# Editing a nanobody against the UPF0102 protein GL4_0459

The target was GL4_0459, a UPF0102 family protein from Alphaproteobacteria. The site was one face of a helix, together with neighbouring loops and the edge of a strand.

Target sequence: MTRARTRAYRDGVMAETLTAWLFRLKGYRIVAKRYRSPVGEIDLVATKGGRLAFVEVKHRKTHDEAAYAVTPRQKRRIVRAAQYWIASHPDFVGHAIAFDVVLCAPWTLPQHVENAFPI

Starting nanobody: QVQLQESGGGLVQPGGSLRLSCAASGFTSDDYVMSWVRQAPGEGREWVSSIVEFDDNKWYADSVKGRFTIARDNVKNTLYLLMDSLKSDDTAVYYCAKIDFFQNGKATIYWGQGTQVTVSS

Folding the sequences together gives this model.
Amino acid sequence: MTRARTRAYRDGVMAETLTAWLFRLKGYRIVAKRYRSPVGEIDLVATKGGRLAFVEVKHRKTHDEAAYAVTPRQKRRIVRAAQYWIASHPDFVGHAIAFDVVLCAPWTLPQHVENAFPI
Amino acid sequence: QVQLQESGGGLVQPGGSLRLSCAASGFTSDDYVMSWVRQAPGEGREWVSSIVEFDDNKWYADSVKGRFTIARDNVKNTLYLLMDSLKSDDTAVYYCAKIDFFQNGKATIYWGQGTQVTVSS
Repeated sequence: MTRARTRAYRDGVMAETLTAWLFRLKGYRIVAKRYRSPVGEIDLVATKGGRLAFVEVKHRKTHDEAAYAVTPRQKRRIVRAAQYWIASHPDFVGHAIAFDVVLCAPWTLPQHVENAFPI
Repeated sequence: QVQLQESGGGLVQPGGSLRLSCAASGFTSDDYVMSWVRQAPGEGREWVSSIVEFDDNKWYADSVKGRFTIARDNVKNTLYLLMDSLKSDDTAVYYCAKIDFFQNGKATIYWGQGTQVTVSS
């Protein structure tokens, strides 16, 4: 395992940890972290007041704003993974479904983008 | 109107097998998931298995993986749960459920009436 791979893994864990705390401070309850489905992963699942947020954490190492974009292929996989999660957790059926993005960069606070893409 | 009717429950010895059926009608959506969910006395609902229409995938709770098989007959419009190697812990009411996605930004669930499965020596 190279130093670069170890650092990238550590940075990802830090970003997800900071994101989880950001959501808790906003009044969300974290109901899943790093959920794996047959069709993809979801970084964080959180709920507040009947809102069910499926969160993608984007890491910015450089200053290219295009790195925050979620491609059409990524959108489809995230939506399908969310459907798998909802089916396996029926108590959350009826919640308003939302797809959020959190933008993480060095030396800045995470930025939460609500409803980053429609269903 | 969505209607789901379970059948095939009963009393069985440990190690035995059962096949549950769920007759389904009234479907108006193509983007849905069919599930089996069970509830033991005094406990919350436990997801058991699902089959997804949009990519034909099946998946299972860890507690039943390798013992239960979900299947669907589209001609008969019937969902099945084939249960092998039954244990006393599998005793519960088993519900068939249909989950529709993206109705007013929400998922909607339709429940059957349930069928009792009892595993006892």

Numbering runs sequentially along each chain, without an antibody scheme. At the start, the binder's CDR2 lay around target Y84, CDR3 reached from the helix to target G94 and I97, and the framework met target S88 and P90. All structures and outcomes here were computed, so they are plausible predictions that no experiment has checked. Each mutant was built on, and compared with, the best design so far, the incumbent.

## N to I at position 57, I to L at 99, I to F at 109

Before these edits, binder N57 hydrogen-bonded to target Y84, while I99 rested on target A87 and I109 on target V93. The mutant came out behind in the prediction. L99 and F109 gained contacts, but I57 only grazed the target, and binder F54 left target R80. The added packing may not have repaid the lost hydrogen bond.

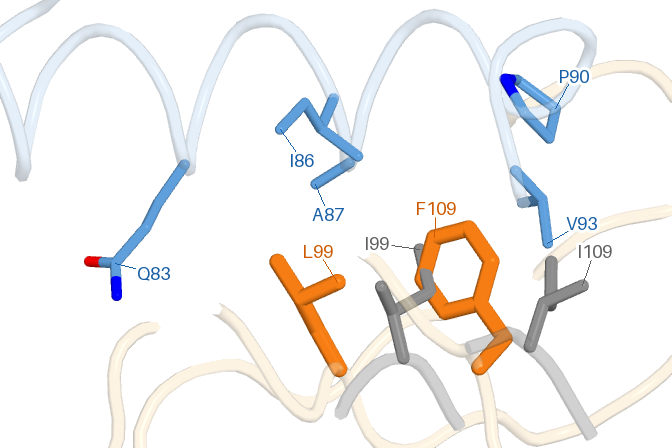
I to L at position 99 and I to F at 109, old side chains gray and new orange, with target Q83, I86, A87, P90 and V93 in blue. The close-ups each come from a single predicted structure, whose polar contacts are dashed; the text counts only contacts that most of the models share.

## N to R at position 57

Binder N57, the hydrogen-bond partner of target Y84, became arginine. This underperformed in silico. R57 packed against Y84 without the bond, and the pose shifted, trading several contacts elsewhere. The longer side chain may have been awkward to accommodate in this design.

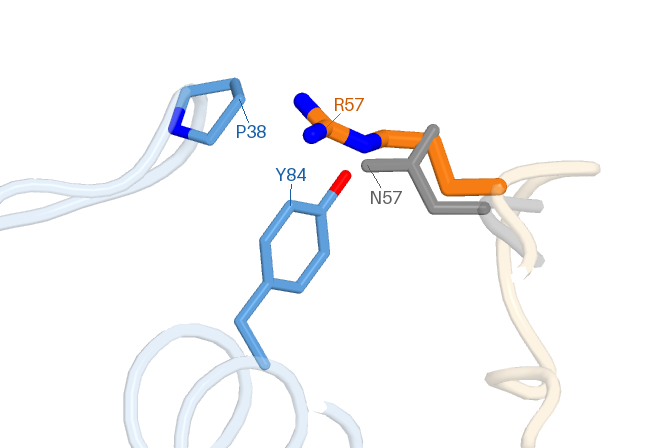
N to R at position 57 near target P38 and Y84, with the old binder laid onto the new pose.

## I to L at position 99, T to E at 108

These edits replaced binder I99, against target A87, and T108, which brushed target V93. The result was a predicted loss. L99 moved to target I86, E108 found no steady partner, and binder W111 left target P90. Both edits removed β-branched residues, which might have supported the loop's extended shape.

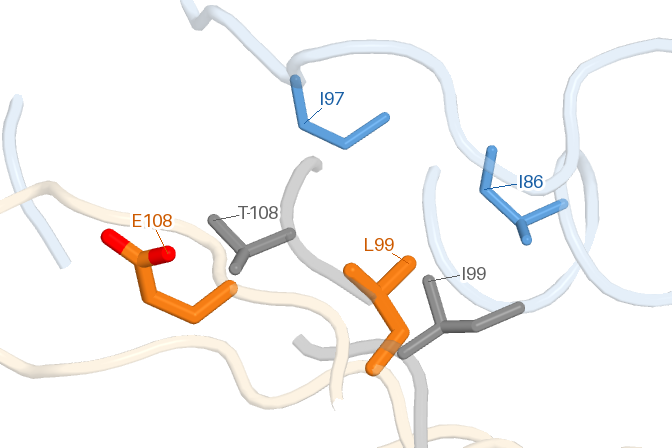
I to L at position 99 and T to E at 108, overlaid near target I86 and I97.

## F to V at position 101

Binder F101, lying against target Q83 and I86, became valine. The predicted loss was large, and the binder could no longer be placed with confidence. Valine was probably too short to cover the surface beneath the ring.

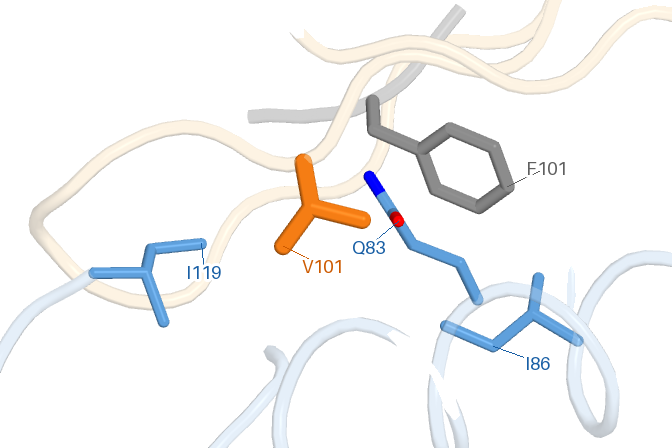
F to V at position 101, with target Q83, I86 and I119.

## D to V at position 55

Valine replaced binder D55, which only skimmed target V39 and Y84. The mutant fell far behind in the prediction, with no reliable pose. Such light contacts hardly explained this, but aspartate may have supported the CDR2 turn or offered Y84 a polar partner.

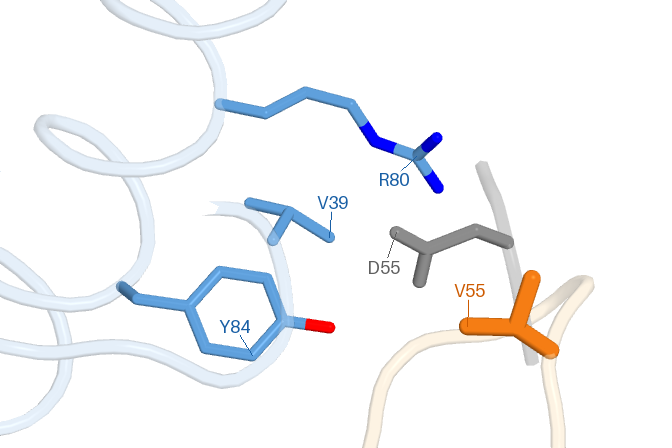
D to V at position 55, with target V39, R80 and Y84.

## F to L at position 102

Binder F102, packed against target V79, Q83 and I119, became leucine. The prediction was essentially unchanged, and the starting design remained the incumbent. L102 merely brushed I119, while binder W59 picked up target P38. The ring's contacts were apparently dispensable here.

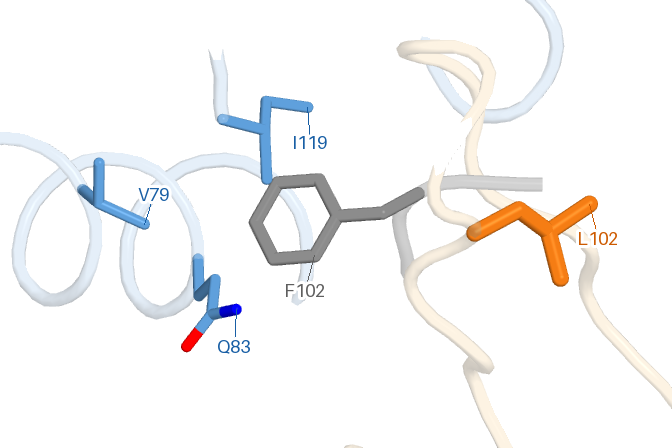
F to L at position 102, with target V79, Q83 and I119.

## F to I at position 54, F to E at 102, T to Y at 108

Of the binder residues replaced, F54 covered target R80 and Q83, F102 met target V79, Q83 and I119, and T108 grazed target V93. This mutant underperformed badly in silico and had no dependable pose. Losing the F54 ring or putting a charge on a largely nonpolar patch could each have contributed.

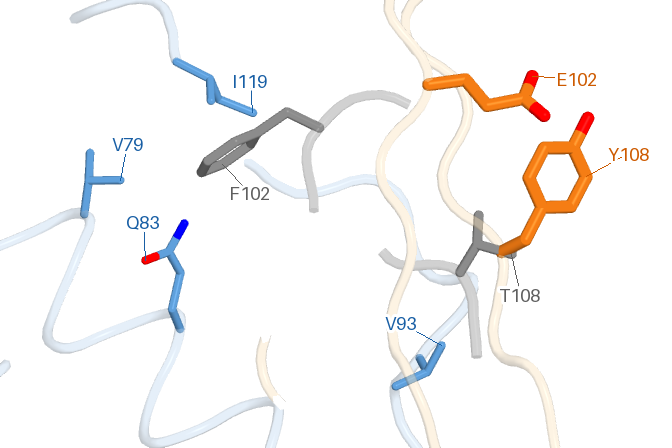
F to E at position 102 and T to Y at 108, overlaid near target V79, Q83, V93 and I119.

## D to G at position 56, N to D at 104

These edits changed binder D56 and N104, neither in steady contact with the target. The mutant came out ahead in the prediction and became the incumbent. The new residues made no steady contact either, and binder W111 lost target P90, so contacts did not explain the gain. Glycine may have eased the CDR2 turn.

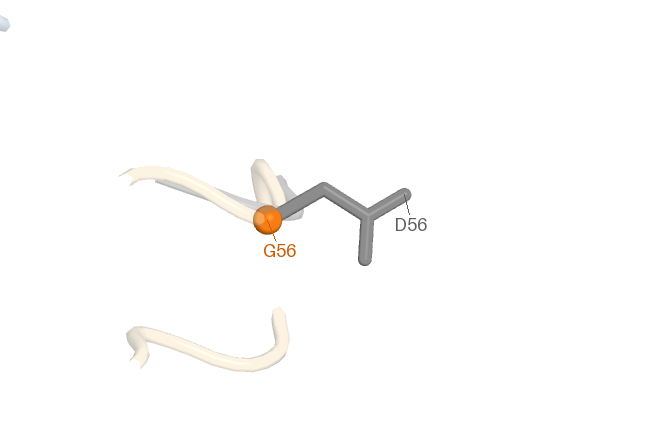
D to G at position 56, with no target residue close enough to draw.

## S to K at position 50, F to L at 102

Lysine replaced binder S50, which lightly touched target A87, and leucine replaced F102, now against target V79, Q83, I97, F99 and I119. A large predicted loss followed, leaving the pose uncertain. Since L102 had been tolerated earlier, the likelier cause was a long, charged lysine crowded against the helix.

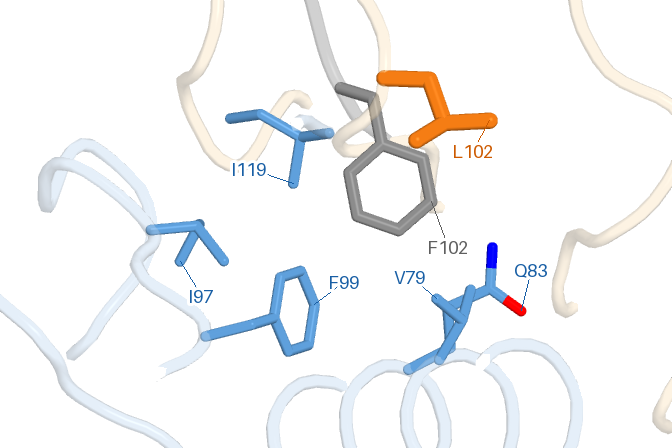
F to L at position 102, with target V79, Q83, I97, F99 and I119.

## D to F at position 55, F to W at 102

Larger residues replaced binder D55, now hydrogen-bonded to target Y84, and F102, on the patch around target I97. The mutant came out far behind in the prediction and could not be placed reliably. Losing aspartate was a plausible cause, as with valine before, though tryptophan might also have been too bulky.

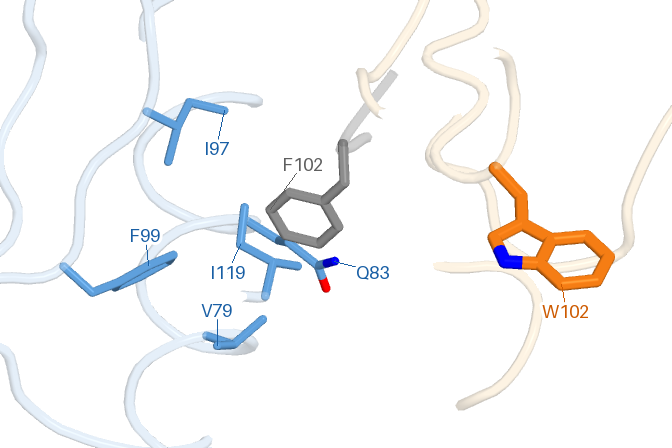
F to W at position 102, overlaid near target V79, Q83, I97, F99 and I119.

## D to E at position 31, F to Y at 54

Before these edits, binder D31 formed a salt bridge with target R80, and F54 lay across target R80, Q83 and Y84. The mutant drew about level in silico and was not kept. Y54 hydrogen-bonded to R80 and Q83 and still packed against R80, but E31 lost the salt bridge and binder D55 its bond to Y84. The polar gains and losses may have cancelled.

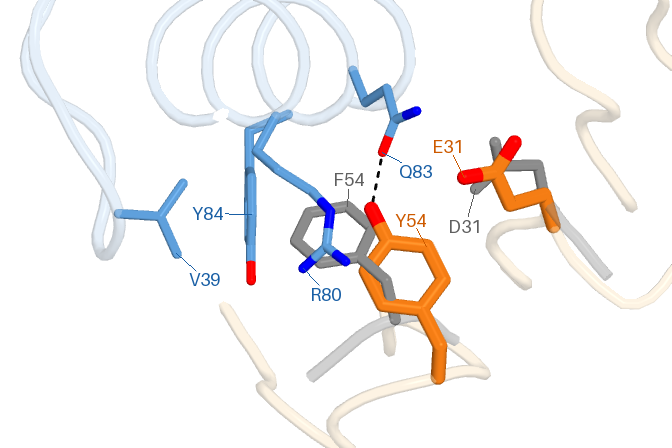
F to Y at position 54 and D to E at 31, with target V39, R80, Q83 and Y84.

## E to G at position 53, Q to P at 103, I to L at 109

Among the binder residues edited, only I109 had a steady partner, target V93. The mutant outperformed the incumbent in silico and replaced it. L109 met target G94 and the pose shifted, bringing binder Y32 and V33 onto target Q83 and binder S50 onto target A87, at the cost of some other contacts. Glycine and proline may have reshaped the loops, but no single edit could be credited.

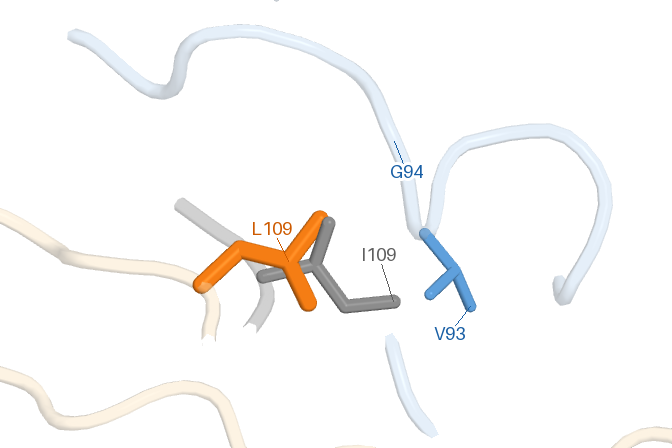
I to L at position 109 near target V93 and G94, with the old binder laid onto the new pose.

## W to M at position 59, F to E at 101, D to V at 104

Before editing, binder W59 covered target Y84, A87 and S88, F101 sat among target V79, Q83, I86, I97 and F99, and D104 skimmed target F117 and P118. The predicted loss was large, with no trustworthy pose. Burying a charge at 101 was a likely cause, though the other edits may have added to it.

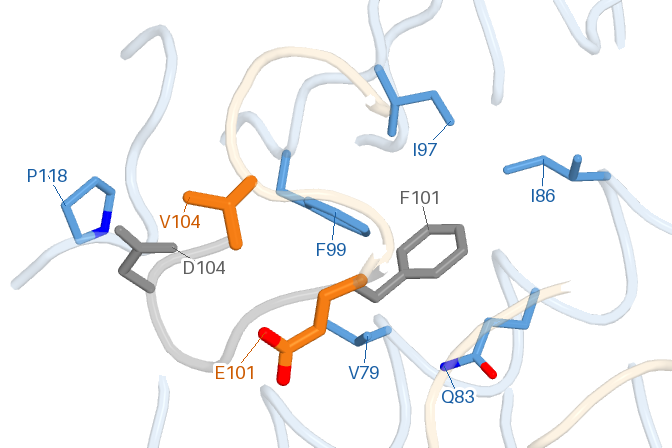
F to E at position 101 and D to V at 104, overlaid near target V79, Q83, I86, I97, F99 and P118.

## F to L at positions 54 and 101

Leucines replaced binder F54, against target V39, R80, Q83 and Y84, and F101, between the target's helix and strand. The pair underperformed heavily in silico, and no convincing pose emerged. Hydrophobicity alone seemed insufficient, with at least one position needing a broad, flat ring.

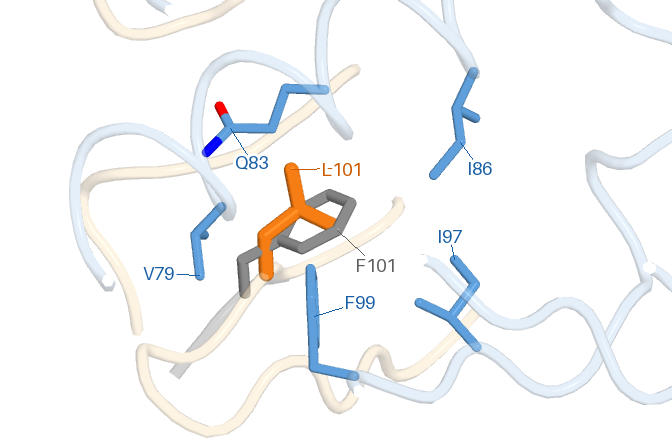
F to L at position 101, overlaid near target V79, Q83, I86, I97 and F99.

## D to W at position 30, I to V at 99, F to Y at 101

Of these binder residues, D30 grazed target R80 and Q83, I99 brushed target I86 and I97, and F101 filled the patch between helix and strand. The mutant finished far behind in the prediction, its placement uncertain. The tyrosine hydroxyl may have suited that mostly nonpolar patch poorly, but the three edits were not separated.

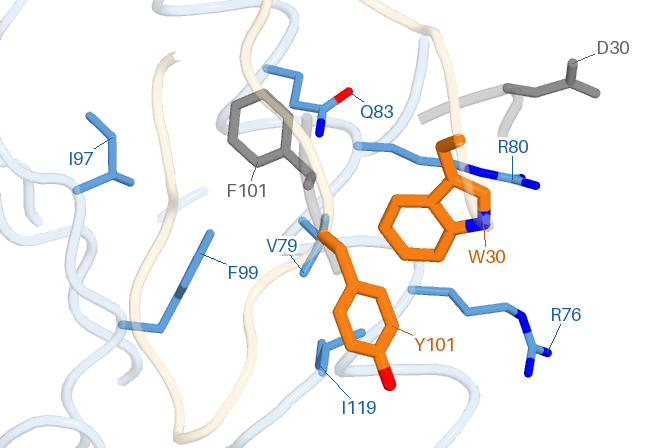
F to Y at position 101 and D to W at 30, with target residues including V79, R80, Q83, I97 and F99.

## N to R at position 57

Binder N57, which now both packed against and hydrogen-bonded to target Y84, again became arginine. This time it gave a predicted gain and was kept. R57 retained the packing without the bond, and binder F101 lost target F99, so contacts did not explain the reversal. The glycines now at binder positions 53 and 56 may have helped CDR2 accommodate arginine.

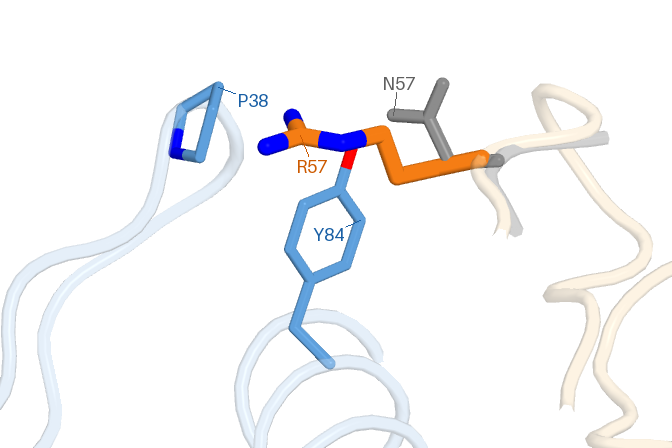
N to R at position 57, with target P38 and Y84.

## The final design and what the target wants

The best design came out far ahead of the start in the prediction. It carried E to G at position 53, D to G at 56, N to R at 57, Q to P at 103, N to D at 104 and I to L at 109.

Final nanobody: QVQLQESGGGLVQPGGSLRLSCAASGFTSDDYVMSWVRQAPGEGREWVSSIVGFDGRKWYADSVKGRFTIARDNVKNTLYLLMDSLKSDDTAVYYCAKIDFFPDGKATLYWGQGTQVTVSS

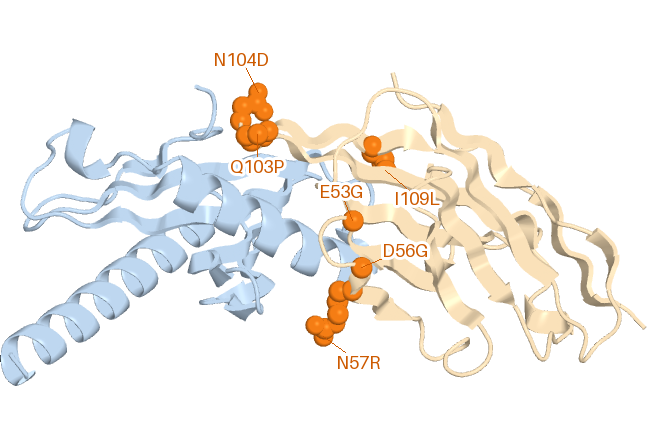
The final complex, target pale blue and binder pale orange, with side chains that differ from the start as orange spheres.

The predictions favored aromatic cover for the target helix: binder F101 against target V79, Q83 and nearby I97, binder F54 across target R80, Q83 and Y84, and binder W59 over target Y84, A87 and S88. Only F101 was tested alone, and every mutant that replaced it fell far behind. At binder position 54, tyrosine appeared tolerable.

Around these rings they favored polar partners, with binder D55 bonded to target Y84 and, less decisively, binder D31 paired with target R80. Arginine suited binder position 57 only after other loop edits, and those earlier gains came with mutants that put glycine or proline at positions without steady target contact.

The predictions argued against shrinking binder F101 or making D55 hydrophobic. More tentatively, since these edits came in combinations, they disfavored aliphatic residues at binder position 54, lysine at 50, and a charge at 101 or 102.